Student: The target is a polyhydroxyalkanoic acid system protein from Novosphingobium.

Its sequence is: MDIAIPHSLGRVEAKRRIEVGLPKLAAHIPGGGSLASEWAGDYVLNMTITALGSRIPVSLTIEEDRLSGSLEVPALMRMMQGQVAEFVKLSAGKMLDKP

The starting minibinder, 73 residues long, is: FDYLAFFASPRMRRRYRRFFRENPEDYADMLARVRREFGPGIAEGDIDAAIARVYARFGEFMARVHGLPFLWQ

How does it sit on the target?

Tutor: All structures and outcomes here are computed predictions, plausible but unconfirmed by measurement. The binder's fourth helix lies along a largely hydrophobic surface. Its F58 meets target A51, L52, S54, L76 and M77, its F61 covers the area around target I29 and P30, and its M62, V65 and H66 gather at target F87. The other helices reach the target loop from L76 to M80, where binder D26 forms a salt bridge with target R78. Each mutant is made from and compared with the best design so far, the reference.

Student: What happens with R to K at position 57 and H to F at position 66 of the binder?

Tutor: Predicted binding is reduced, and the mutant has no reliable placement. Binder R57 only grazes target L52, but H66 lies against target F87, L90 and S91 and hydrogen-bonds to the F87 backbone. Phenylalanine's side chain cannot make that bond, which may matter, though the mutations are not separated.

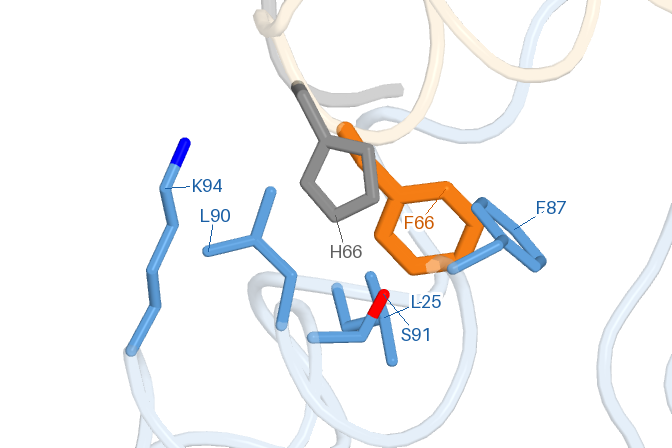
H to F at position 66, overlaid on the reference pose near target F87, L90 and S91, with the old side chain gray, the new one orange and target residues blue. Here and below, any dashes link polar atoms that lie close in one sampled model; the text goes by what most predictions agree on, which may be fewer bonds.

Student: And Y to T at position 16, D to L at position 29 and L to K at position 68?

Tutor: The calculation strongly disfavors them and settles on no clear pose. In the reference, Y16 rests on target M79, D29 brushes target A75 and L76, and L68 makes no lasting contact. Threonine may be too short to cover the methionine, but any of the three could contribute.

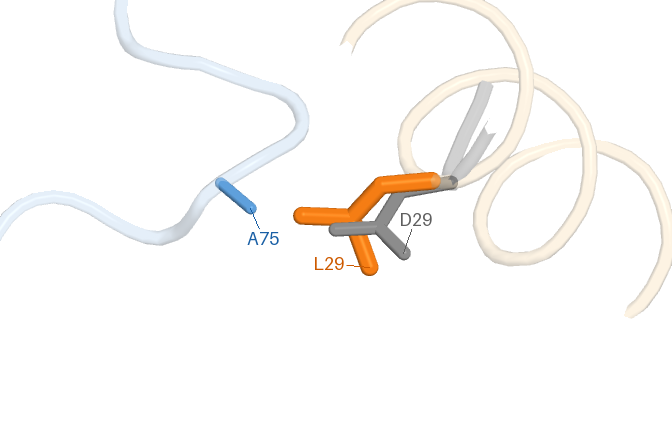
D to L at position 29, overlaid on the reference pose beside target A75.

Student: What about N to S at position 23 with F to Y at position 58?

Tutor: Predicted binding is greatly reduced, with the pose uncertain. Binder N23, in a loop, hardly reaches target R78, whereas F58 sits among mostly nonpolar target side chains. Tyrosine might bury a hydroxyl there without a partner.

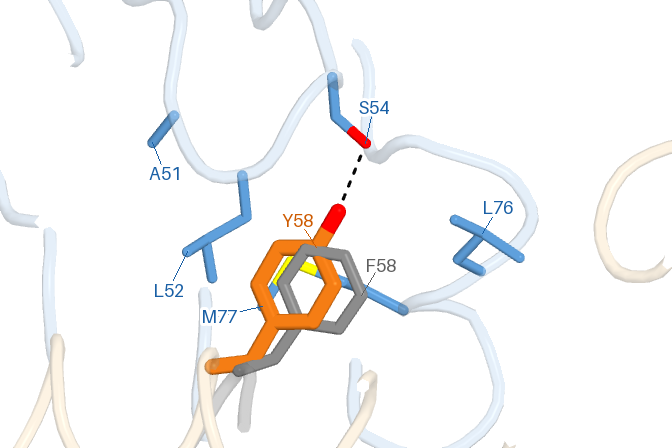
F to Y at position 58, among target A51, L52, S54, L76 and M77.

Student: How about R to V at position 15, R to P at position 64 and L to V at position 68?

Tutor: This mutant is heavily disfavored and cannot be placed with confidence. The binder's R15 normally leans on target M79, and its R64 on target P30. Proline lacks the backbone hydrogen a helix needs, so distortion of the fourth helix is one plausible cause.

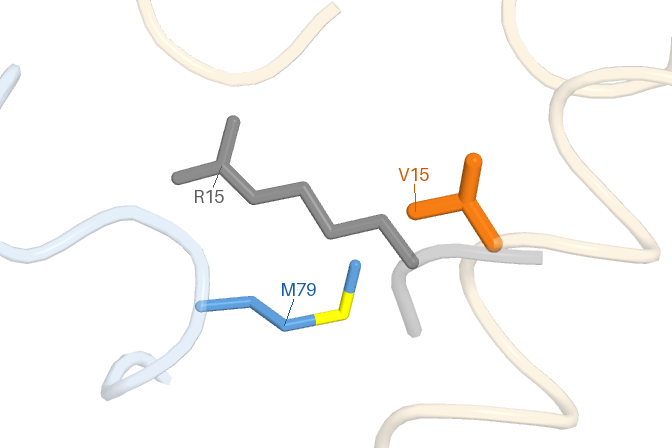
R to V at position 15, beside target M79.

Student: What follows from F to Q at position 61 and L to K at position 71?

Tutor: A large reduction in predicted binding, and no dependable pose. The binder's F61 ring spans target I29, P30, G33, A51 and L52, while its loop residue L71 has no steady partner. I suspect polar glutamine is a poor cover for that nonpolar patch.

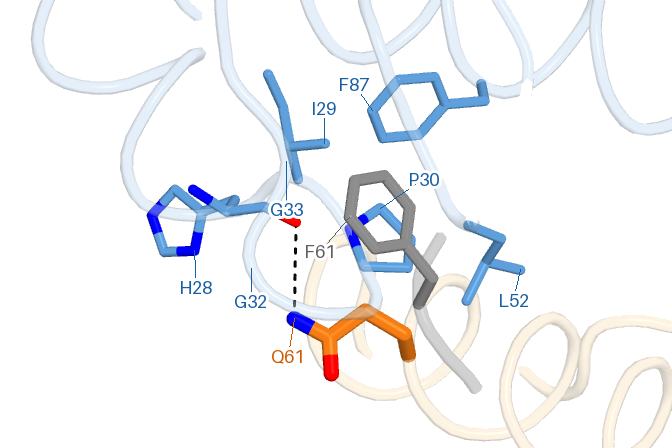
F to Q at position 61, near target I29, P30, G33 and L52.

Student: And F to N at position 61 with L to P at position 68?

Tutor: Predicted binding is again greatly reduced, and the placement is unresolved. Asparagine is polar and shorter still, which fits a need for a broad hydrophobic group at binder position 61. The proline could also disturb the binder's loop.

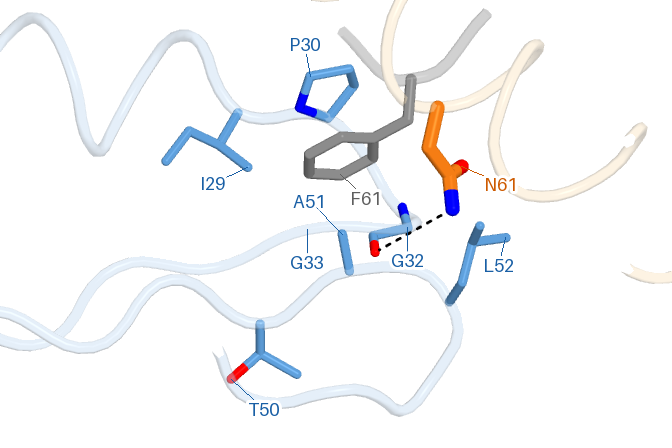
F to N at position 61, near target I29, P30, A51 and L52.

Student: What does V to N at position 65 do alone?

Tutor: It is strongly disfavored, leaving no trustworthy pose. Binder V65 lies against target F87. Asparagine is similar in size, so the likely problem is a polar amide where the aromatic ring had a hydrocarbon neighbor.

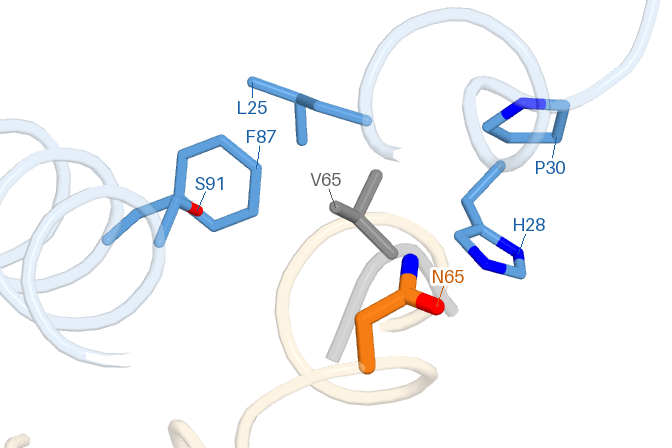
V to N at position 65, near target P30 and F87.

Student: And D to V at position 29?

Tutor: Predicted binding is greatly improved, and this mutant becomes the reference. On the binder's third helix, aspartate only skims target A75 and L76, while valine packs against both. A compact nonpolar group probably suits those side chains better than a charge that prefers water.

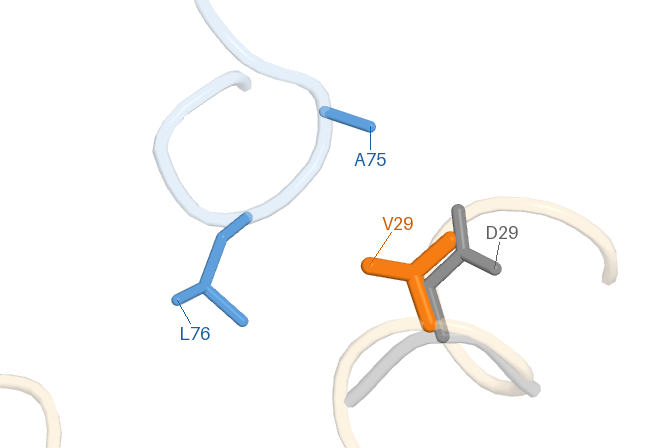
D to V at position 29, beside target A75 and L76.

Student: How does L to N at position 71 fare?

Tutor: Predicted binding is essentially unchanged, so the reference stays. The leucine has glancing contacts with target Q83, E86 and L90, and asparagine keeps none steadily. They seem to contribute little.

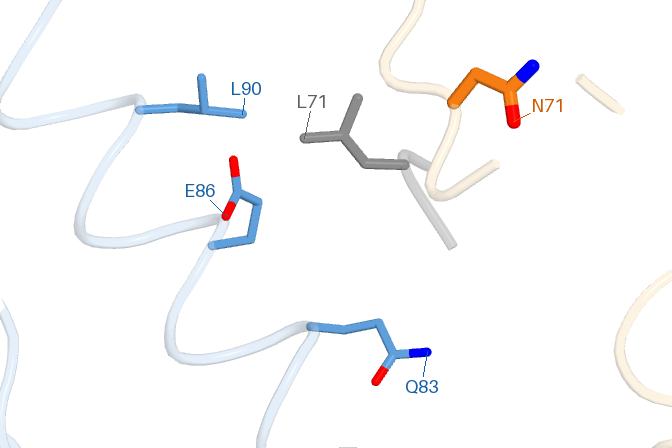
L to N at position 71, near target Q83, E86 and L90.

Student: What about M to Q at position 62 with L to I at position 71?

Tutor: The calculation strongly disfavors the pair and gives no firm pose. Binder M62 normally touches target F87. Since position 71 tolerates asparagine, the likelier cause is the polar glutamine beside that ring.

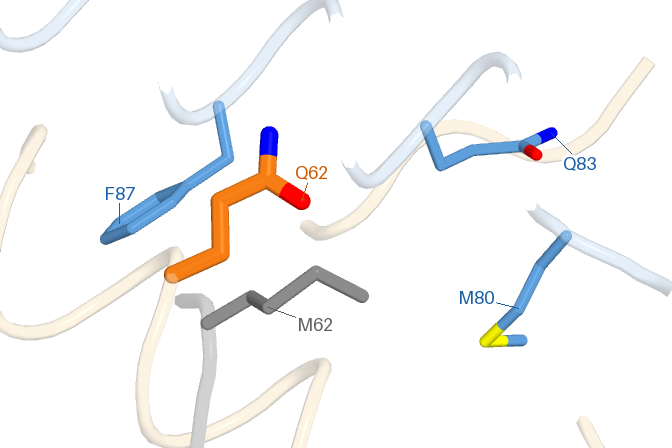
M to Q at position 62, near target M80, Q83 and F87.

Student: And V to M at position 29?

Tutor: Predicted binding is sharply reduced. Methionine keeps the contact with target A75 but loses target L76. Being hydrophobic is apparently not enough here, and valine's short, branched shape may fit where a long, flexible chain does not.

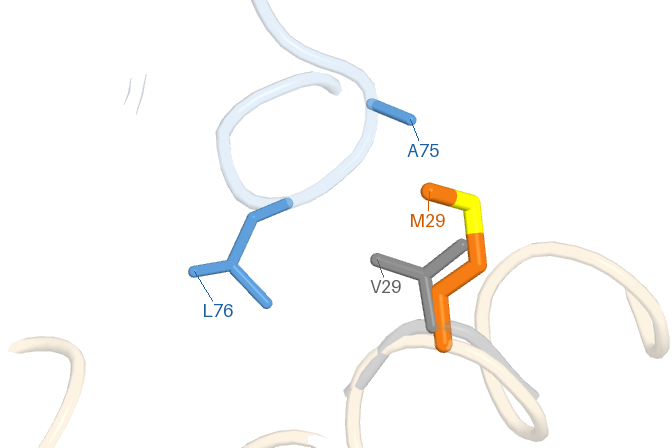
V to M at position 29, beside target A75 and L76.

Student: What comes of F to Y at position 19 and M to F at position 62?

Tutor: They are favored by the calculation, and both enter the reference. Binder Y19 meets target R78 and M79, as the phenylalanine does. Binder F62 keeps target F87 and adds A51, I56 and M77. Meanwhile, binder D26 shifts its packing from target R78 to A75. The wider reach of F62 is an appealing explanation, but neither mutation appears alone.

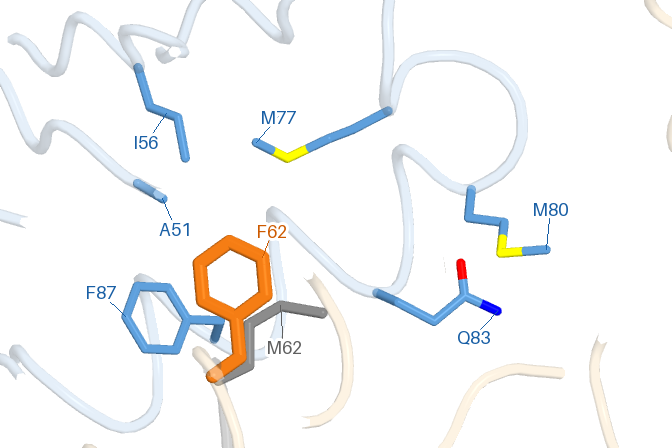
M to F at position 62, among target A51, I56, M77 and F87.

Student: How about V to E at position 29 and F to V at position 61?

Tutor: Predicted binding is greatly reduced. Glutamate keeps target A75 but loses L76, and valine reaches only target P30 and L52. Binder F58 and F62 also lose target A51, and binder H66 loses a hydrogen bond to target S91. A new contact between binder W72 and target M79 apparently cannot offset the thinner packing at both sites.

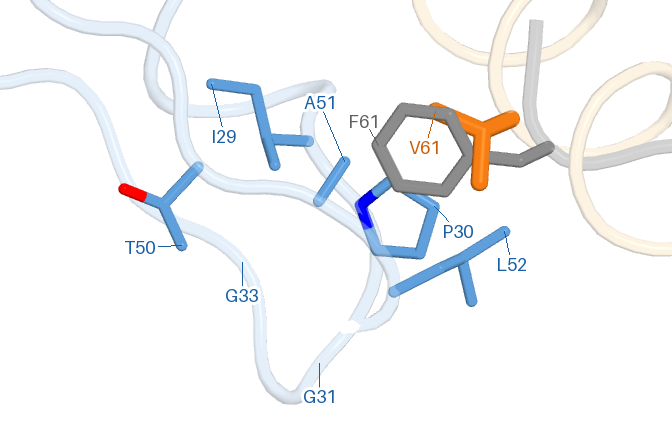
F to V at position 61, near target I29, P30, G33, A51 and L52.

Student: And F to V at position 70?

Tutor: Predicted binding stays about the same, and the reference keeps F70. This loop phenylalanine rests on target Q83 and F87, which valine scarcely reaches. A visible contact can evidently be dispensable.

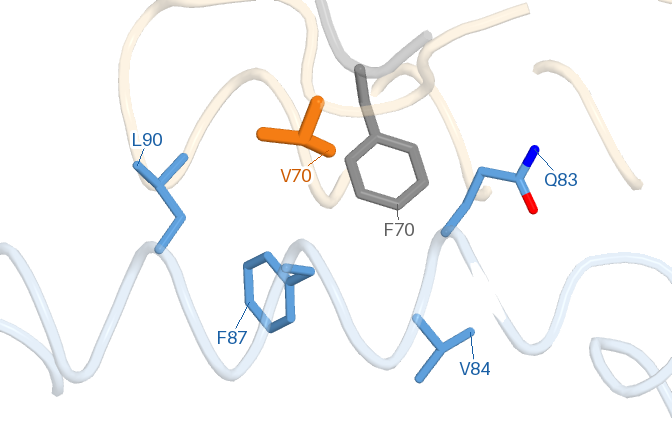
F to V at position 70, near target Q83 and F87.

Student: What about Y to V at position 19, F to Y at position 58 and F to K at position 70?

Tutor: That combination is strongly disfavored, with no convincing pose. It removes one ring from target R78 and M79 and another from target Q83 and F87. It also repeats the hydroxyl at binder position 58, which adds to the suspicion about tyrosine there without isolating it.

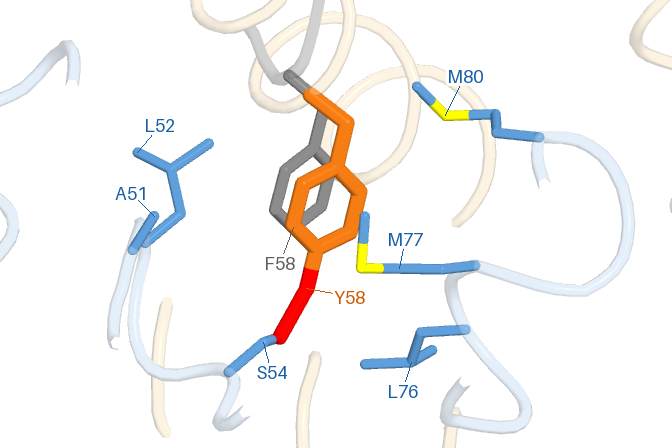
F to Y at position 58, near target L52, L76, M77 and M80.

Student: What happens with F to L at position 58, L to Q at position 71 and W to Y at position 72?

Tutor: Predicted binding is improved, and all three pass into the reference. Binder L58 retains target L52, L76 and M77 while giving up A51 and S54. Binder Y72 adds target M79 to the tryptophan's partners, M80 and Q83, and position 71 still just grazes target Q83. Elsewhere, binder R33 gains packing on target L52 as binder F61 loses it, and binder V54 gains target L76. The smaller leucine may let its neighbors settle closer, but the credit belongs to the set.

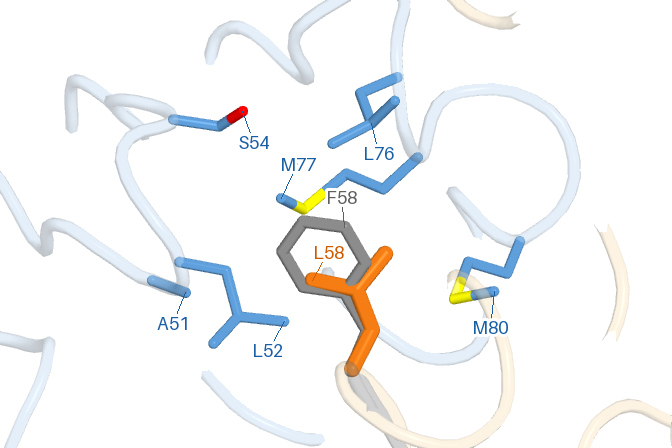
F to L at position 58, among target A51, L52, S54, L76 and M77.

Student: And Y to Q at position 72?

Tutor: The calculation has no real preference, so Y72 stays. Glutamine loses target M79 and M80 and only brushes Q83. This suggests that the tyrosine's contacts do little to explain the preceding gain.

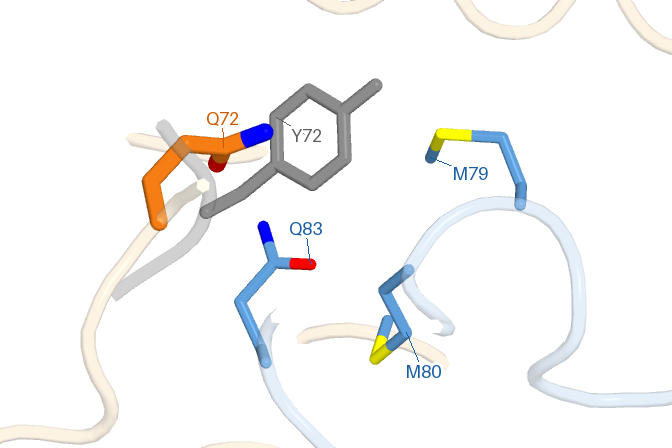
Y to Q at position 72, near target M79, M80 and Q83.

Student: What does F to I at position 62 do?

Tutor: It reduces predicted binding. Isoleucine holds on to target F87 but loses A51, I56 and M77. Nearby contacts shift too: binder L58, F61 and F70 lose target L76, G33 and V84 respectively, while binder R57 gains target L52 and binder F61 gains target F87. Isoleucine seems too short to bridge the surface that the ring covers.

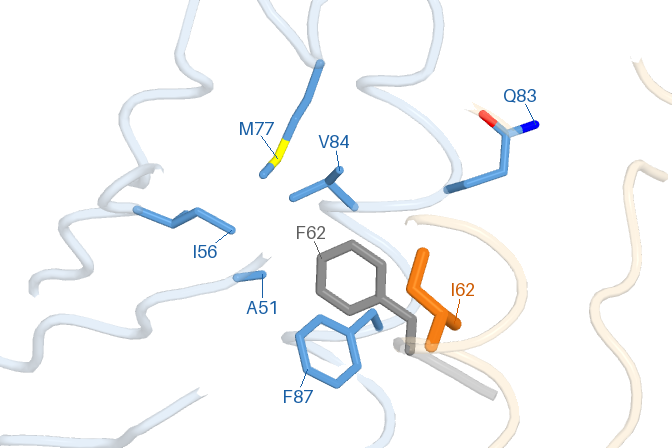
F to I at position 62, among target A51, I56, M77 and F87.

Student: Which design comes out best overall?

Tutor: The current reference, whose predicted binding is greatly improved over the start, with a confidently modelled interface. It carries Y19, V29, L58, F62, Q71 and Y72.

Its sequence is: FDYLAFFASPRMRRRYRRYFRENPEDYAVMLARVRREFGPGIAEGDIDAAIARVYARLGEFFARVHGLPFQYQ

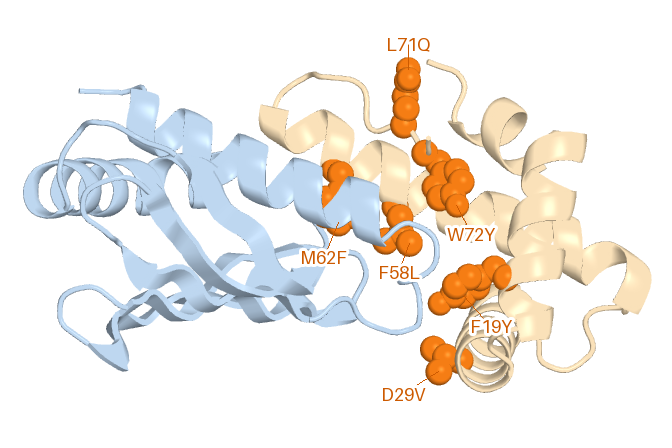
The whole final complex, with the target pale blue, the binder pale orange and side chains that differ from the start as orange spheres.

Student: So what does this target want from a binder?

Tutor: The predictions favor a hydrophobic face on the fourth helix, with each side chain sized to its site. That means phenylalanine at 61 over target I29 and P30, phenylalanine at 62 bridging target A51, I56, M77 and F87, and valine at 65 against target F87. Leucine at 58, facing target L52, L76 and M77, is favored as part of a set. On the third helix, position 29 does best with compact valine beside target A75.

Around this core, the best design keeps polar links from binder D26 to target R78, binder R33 to the target L52 backbone, and binder H66 to target S91, though none is examined alone. Binder loop positions 70 to 72 each tolerate a smaller or more polar residue.

The calculation argues against a polar amide at 65 and an acidic or long side chain at 29. With less certainty, because those mutations come in groups, it also disfavors polar residues at 61 and 62, a small residue at 61, tyrosine at 58 and proline within the fourth helix.